User: Here is the target, a bacterial transcription regulator related to the Cro/CI family: MPVDEPHRVLCHLDDLLERRGMTLAALADAVGVTVVNLSVLKNNRAKAVRFSTLTAICEALDCAVGELFTIAPE

And here is the starting nanobody: QVQLVESGGGLVRPGGSLRLSCAASGSLSRLAIVGWYRQAPGKQRELVARIFKDFNPRYADSVKGRFTISRDNAKNAVYLQMNSLKPEDTAVYYCNAAKNLLSREQYWGQGTQVTVSS

Predicted starting complex, target first:
């Protein structure tokens, strides 16, 4: 089976969750998405994220978009 | 449906304290977000304090260190302890609860007046 399209976007959700004392399940509840959807994002396998979801995640984590995502070096 | 009713407002001198209470008519535990907003005459409603389900409360910069939000799901209640009150805190305070950040399911109380004056 084909693999996912490669990308260099790194998600720092684990670090942010730890800093906020928050579980993935609690973030999912706060944002209004499934734990599975957040897990895909956390593990750098998401193909896309809606801007509304991005805004909600960053609001719940009290972070900037650039704290949530960085681009890995080549 | 959830109905929210605020109480505990009133007139207080600068430097004084008040504790606002918000009673809910339904299960508050299923709503991930609870908070307090305020609106002074002629101004936009602004966030004062908010709790996301299982993690740290968030406060407006103007109230940090003076106000404390708490949530008691067993009592179906939200509280706002307001210390070191200033005239600038004068406003109608509204309780708010929402299912989550992406949902349109949210509820507002009718508000309680807080007046800080000499």
């Amino acid at each position: 089976m084909p693999v996912d399209e490669p990308h260099r976007v790194l998600c720092h959700l684990d670090d942010l969750l730890e800093r906020r004392g928050m579980t993935l399940a609690a973030l999912a509840d706060a944002v209004g998405v499934t734990v599975v959807n957040l897990s895909v994002l956390k593990n750098n396998r998401a193909k896309a994220v809606r801007f509304s979801t991005l805004t909600a995640i960053c609001e719940a984590l009290d972070c900037a978009v650039g704290e949530l995502f960085t681009i890995a070096p080549e | 449906q959830v109905q929210l009713v605020e109480s505990g407002g009133g007139l207080v001198r600068p430097g004084g304290s008040l504790r606002l209470s918000c009673a809910a008519s339904g299960s508050l535990s299923r709503l991930a977000i609870v908070g307090w907003y305020r609106q002074a005459p002629g101004k936009q409603r602004e966030l004062v304090a908010r709790i996301f389900k299982d993690f740290n409360p968030r406060y407006a910069d103007s109230v940090k260190g003076r106000f404390t939000i708490s949530r008691d799901n067993a009592k179906n209640a939200v509280y706002l302890q307001m210390n070191s009150l200033k005239p600038e805190d004068t406003a109608v305070y509204y309780c708010n609860a929402a299912k989550n950040l992406l949902s349109r399911e949210q509820y507002w109380g009718q508000g309680t007046q807080v007046t800080v004056s000499s």

Where does it sit?

Reply: On a mostly helical patch of the target, where A30, V31, A56 and A60 offer a nonpolar surface alongside M22 and the acidic D29, E59 and D62. Every structure and binding outcome here is computed, not measured. Numbering runs sequentially along each chain, without an antibody scheme.

User: In the binder's CDR2, F55 rests on target M22 and N56 grazes target R20. How does F55→D + N56→I stack up against the starting design, our incumbent?

Reply: Roughly level in predicted binding, so the incumbent stays. D55 has no lasting contact, but I56 and the binder's F52 now meet M22, perhaps compensating for the lost ring.

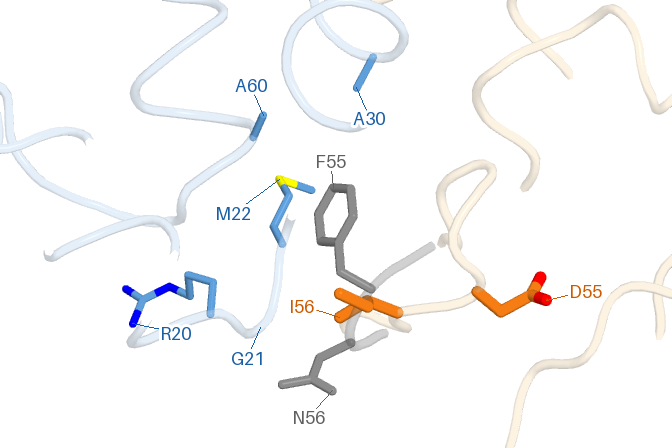
F55→D + N56→I near target R20, M22 and A60, with old side chains gray, new ones orange and target residues blue. Here and below, any dashes link polar atoms that lie close in one sampled model; the text follows the consensus of the predictions, so the two can differ.

User: CDR2's R58 forms a salt bridge with target D62 and hydrogen-bonds to the target's A60 backbone. CDR3's L101 touches target A30, A56, E59 and A60. Does R58→L + L101→M improve the fit?

Reply: No, predicted binding is about unchanged. L58 lies against target R20 and D62, while M101 keeps the backbone hydrogen bond to A30 and covers similar ground. The D62 salt bridge seems dispensable here.

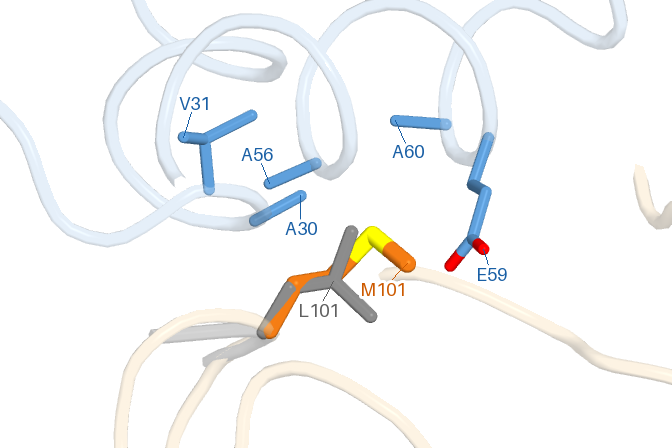
L101→M beside target A30, V31, A56, E59 and A60.

User: CDR2's D54 has no stable contact, and F55 touches target M22. In what direction would D54→I + F55→M move binding?

Reply: It stays about put in the model. I54 reaches target A26 and M55 still meets M22, suggesting that this contact needs no aromatic ring.

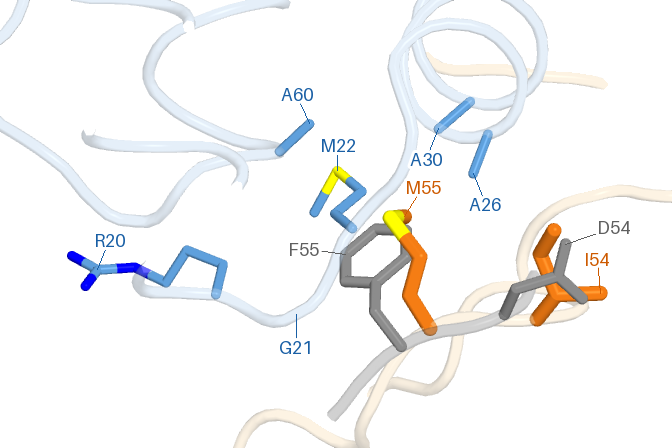
D54→I + F55→M near target M22, A26 and A30.

User: CDR3's N100 lies against target V31 and G32. Is binding lower or higher after N100→S + F55→L, which again alters the M22 contact?

Reply: Essentially the same, as predicted. L55 keeps M22, while S100 only brushes target residues 29 to 32. A smaller polar side chain appears tolerable there.

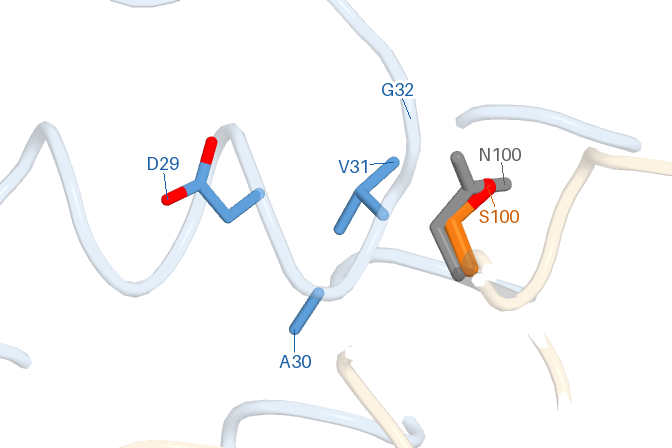
N100→S beside target D29, A30, V31 and G32.

User: CDR1's I33 skims target A30, and CDR2's K53 forms a salt bridge with target D29. Is I33→D + K53→I neutral?

Reply: No, it is predicted to be highly detrimental, and no reliable binding arrangement emerges. Removing a positive charge and adding a negative one near D29 could both hurt.

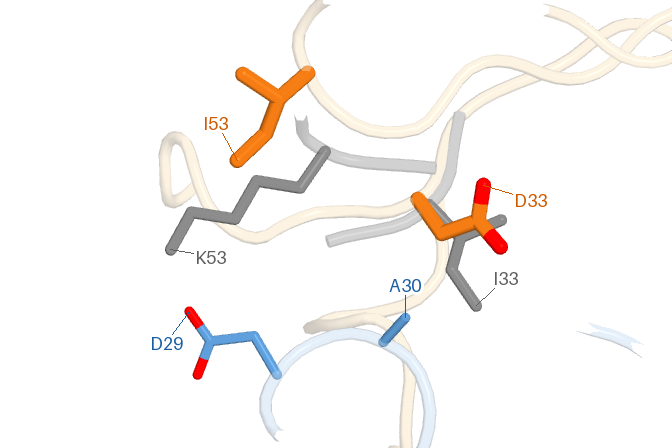
I33→D + K53→I overlaid on the incumbent's pose, near target D29 and A30.

User: Should K53→Q + N100→L go into affinity maturation? These positions contact target D29 and V31/G32, respectively.

Reply: No, predicted binding falls sharply, and the model cannot place this candidate with confidence. Glutamine lacks the charge for a salt bridge, and leucine may sit poorly against the target backbone. Either could be responsible.

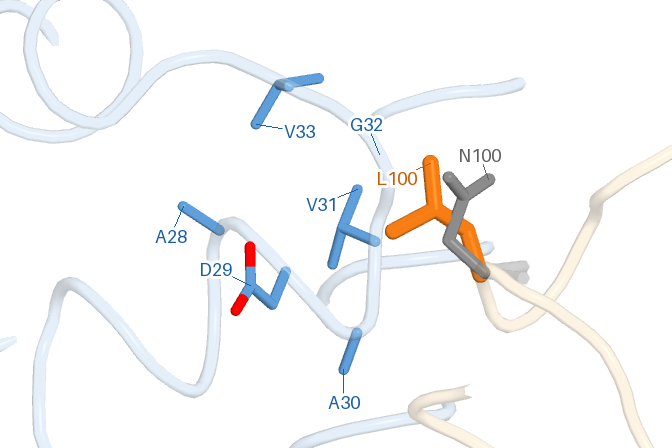
N100→L overlaid on the incumbent's pose, near target D29, V31 and G32.

User: How does R58→Y + N100→T compare with the incumbent? R58 holds target A60 and D62, and N100 meets target V31 and G32.

Reply: Behind it in the prediction. Y58 touches D62 without the polar bonds, and T100 keeps only G32. Since L58 and S100 were tolerated, side-chain shape may matter more than those lost contacts.

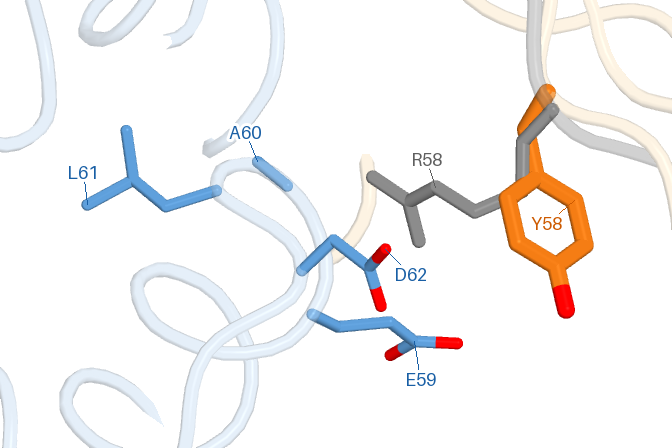
R58→Y beside target E59, A60, L61 and D62.

User: K53 pairs with target D29, while A98 in the binder's CDR3 makes no regular contact. Does K53→R + A98→R improve complementarity?

Reply: Yes, predicted binding improves, and this becomes the incumbent. R53 keeps the salt bridge, R98 stays clear of the target, and N56 takes over R58's hydrogen bond to target A60. Arginine may engage D29 better, or extra positive charge may suit this acidic patch; the substitutions cannot be separated.

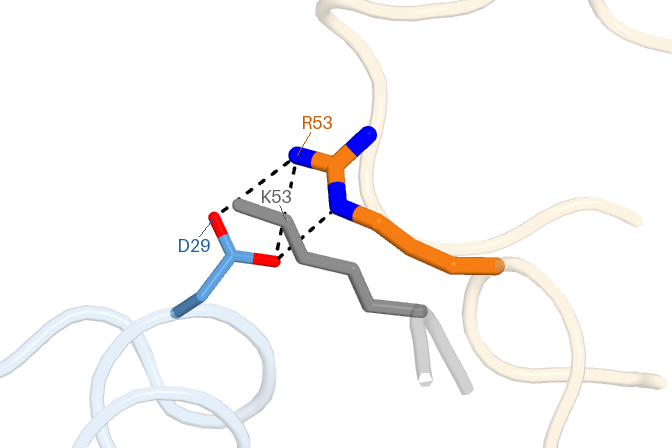
K53→R beside target D29.

User: CDR2's R50 now just grazes target E59. CDR3's L102 nestles against target V31, S52 and A56, with a backbone hydrogen bond to V31. Which way would R50→E + L102→Y move binding?

Reply: Steeply downward in the model, with no dependable placement. Glutamate could repel E59, and tyrosine may be too large for leucine's niche.

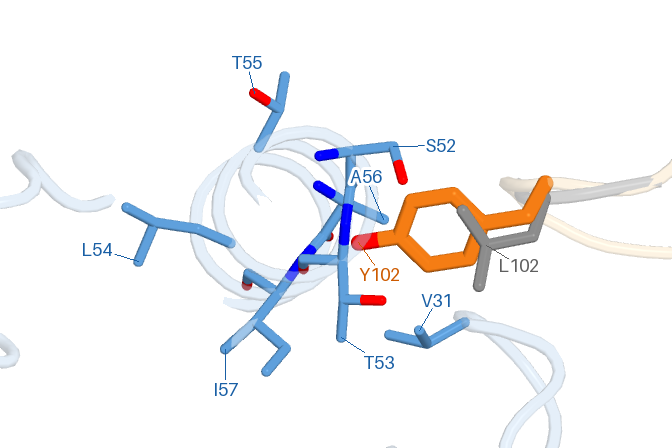
L102→Y overlaid on the incumbent's pose, near target V31, S52, T53 and A56.

User: CDR1's A32 touches target D29, and L101 lies on target A56, E59 and A60. Is binding lower or higher with A32→S + L101→F?

Reply: Much lower, by prediction. S32 hardly reaches D29. F101 retains leucine's contacts, but the binder's F52 loses target A60 and F55 loses target A26. The ring may be displacing CDR2, though that is uncertain.

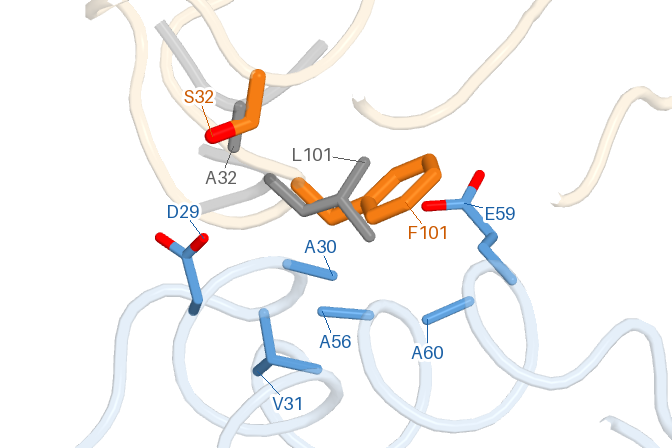
A32→S + L101→F near target D29, A30, A56, E59 and A60.

User: A32 and R53 both contact target D29. Is A32→P + R53→Y a neutral change?

Reply: No, the modelled loss is large. P32 loses its contact, and Y53 offers D29 a hydrogen bond in place of a salt bridge. That probably loosens the hold on D29, and proline may also distort CDR1.

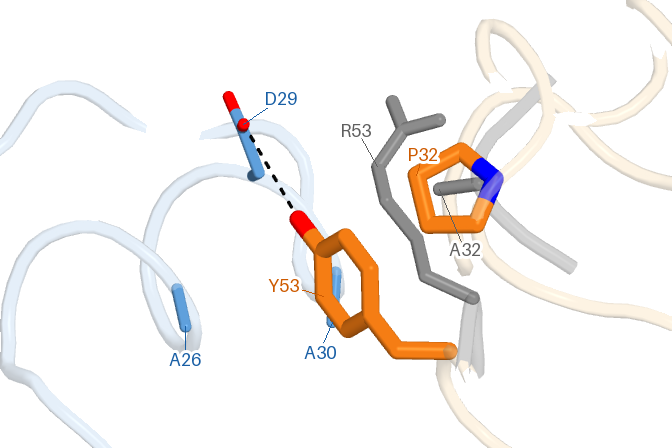
A32→P + R53→Y near target A26, D29 and A30.

User: R53 pairs with target D29, and N56 bonds to the target's A60 backbone. Is R53→L + N56→R worth taking forward?

Reply: No, it is expected to weaken binding. L53 leaves D29, as does the binder's A32. R56 touches target M22 and bonds to the backbone of target R20, but brings like charges together, which may compound the lost salt bridge.

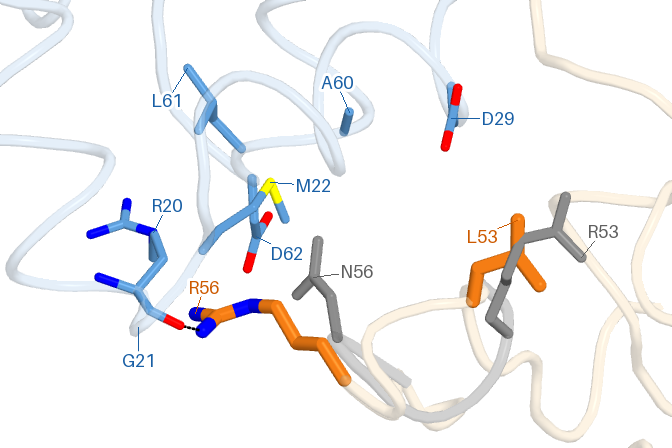
R53→L + N56→R near target R20, M22, D29 and A60.

User: Where does N56→Q + L102→V stand against the incumbent? N56 bonds to target A60, and L102 touches target V31, S52 and A56.

Reply: Far behind in predicted binding. Q56 shifts to target R20 and M22. V102 keeps its backbone bond but trades S52 and A56 for target G32, so valine may be too short to fill the niche.

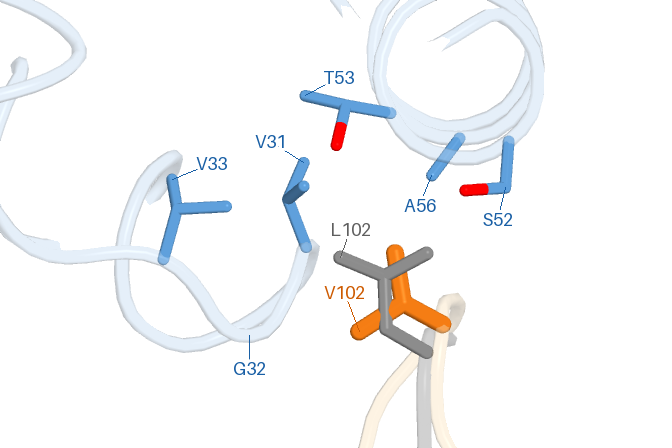
L102→V near target V31, G32, S52 and A56.

User: CDR1's L31 has no lasting contact, while N56 bonds to target A60. Does L31→Y + N56→D improve the interface?

Reply: No, computed binding is about the same. Y31 also stays off the target. D56 forms a salt bridge with target R20, but the A60 bond goes and the binder's R58 now lies near R20, possibly cancelling the gain.

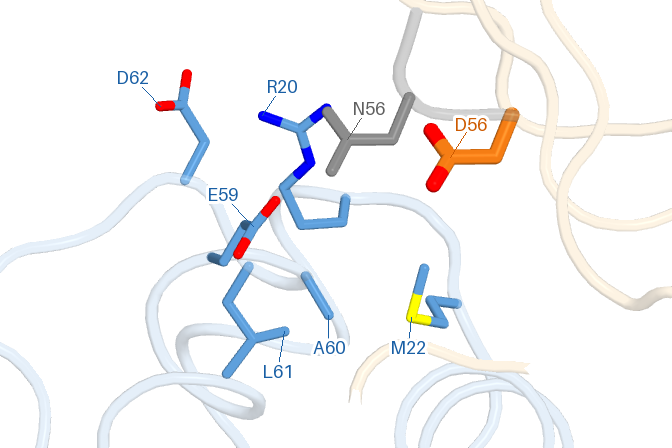
N56→D near target R20, M22 and A60.

User: What direction does binding take with R53→H + L102→W, replacing target D29's partner and the leucine against target V31, S52 and A56?

Reply: Sharply downward in the prediction, with no credible arrangement of the complex. Histidine is mostly uncharged at neutral pH and tryptophan is far bulkier than leucine, so both are suspects.

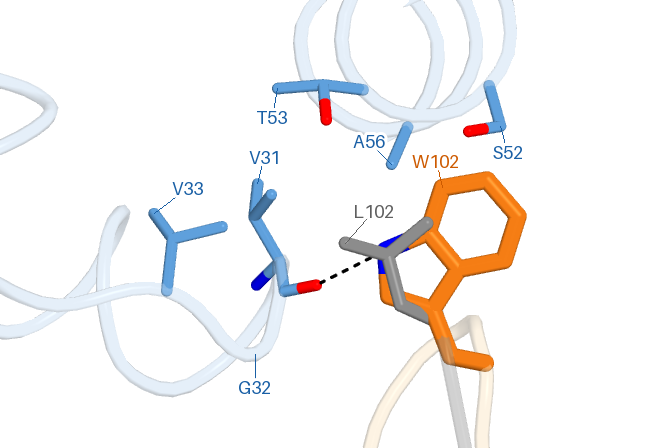
R53→H + L102→W, showing position 102 near target V31, S52 and A56.

User: A32 rests on target D29, and N56 bonds to target A60. Is binding lower or higher after A32→S + N56→T?

Reply: Higher in the model, making this the incumbent. S32 hydrogen-bonds to D29's side chain and backbone, T56 brushes target R20 and G21, and R58 regains the A60 bond. The serine's bonds plausibly help, though threonine may contribute. This also points to L101→F as the likelier problem in the earlier serine candidate.

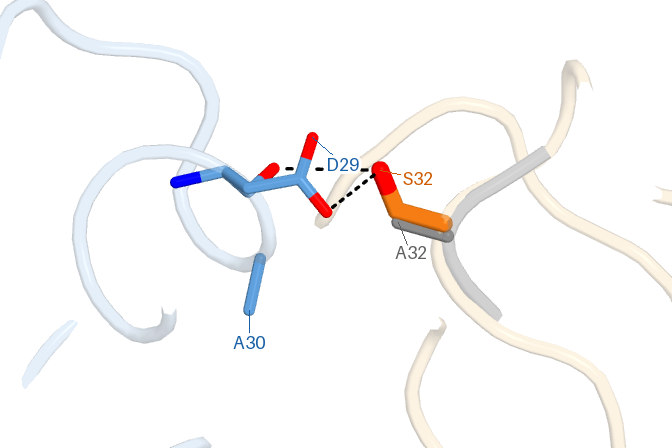
A32→S beside target D29 and A30.

User: The binder's I33 skims target A30, and CDR3's S103 has no stable contact. Is I33→V + S103→A neutral?

Reply: No, it is predicted to be beneficial and becomes the incumbent. The binder's V33 still only skims A30, A103 stays off the target, and T56 replaces F52 against target M22. The contacts do not explain the gain.

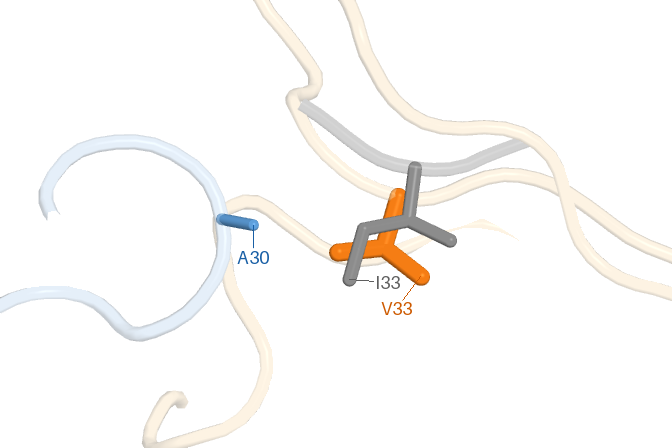
I33→V beside target A30.

User: S32 hydrogen-bonds to target D29, and T56 touches target M22. Should S32→A + T56→N go into affinity maturation?

Reply: No, predicted binding drops steeply. A32 touches D29 without hydrogen bonds, N56 again takes the A60 bond from R58, and framework K64 loses a salt bridge with target D62. The reversal supports S32 and T56 as a pair, without apportioning credit.

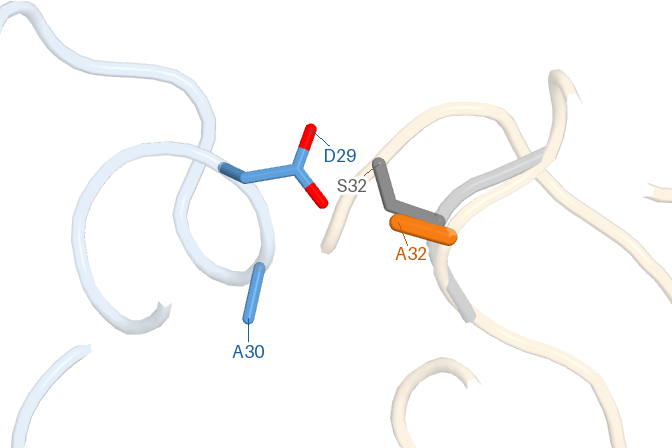
S32→A beside target D29 and A30.

User: Which design comes out best overall?

Reply: The one carrying A32→S + I33→V + K53→R + N56→T + A98→R + S103→A. It has a confidently modelled interface and far better predicted binding than the start.

Its sequence is: QVQLVESGGGLVRPGGSLRLSCAASGSLSRLSVVGWYRQAPGKQRELVARIFRDFTPRYADSVKGRFTISRDNAKNAVYLQMNSLKPEDTAVYYCNARKNLLAREQYWGQGTQVTVSS

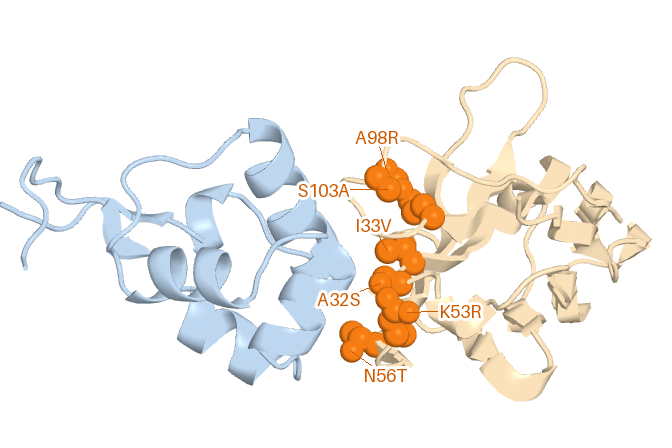
The whole final complex, with the target pale blue, the binder pale orange and side chains that differ from the start as orange spheres.

User: What does this target want from a binder?

Reply: The predictions favor a positive side chain at binder position 53 and a small hydrogen-bond donor at 32, both engaging target D29, with threonine at 56 against target M22. They favor aliphatic side chains in CDR3: leucine or methionine at 101 and leucine at 102, covering the surface around target V31, A56 and A60 while their backbones bond to A30 and V31. F52 adds nonpolar contact, and R50, R58 and K64 face the acidic E59 and D62. Position 55 is permissive, and 100 accepts asparagine or serine.

They disfavor losing the charge at 53, placing aromatic rings at 101 or 102, shortening 102, and introducing acids at 33 or 50. Because the substitutions come in pairs, each of these preferences remains an inference.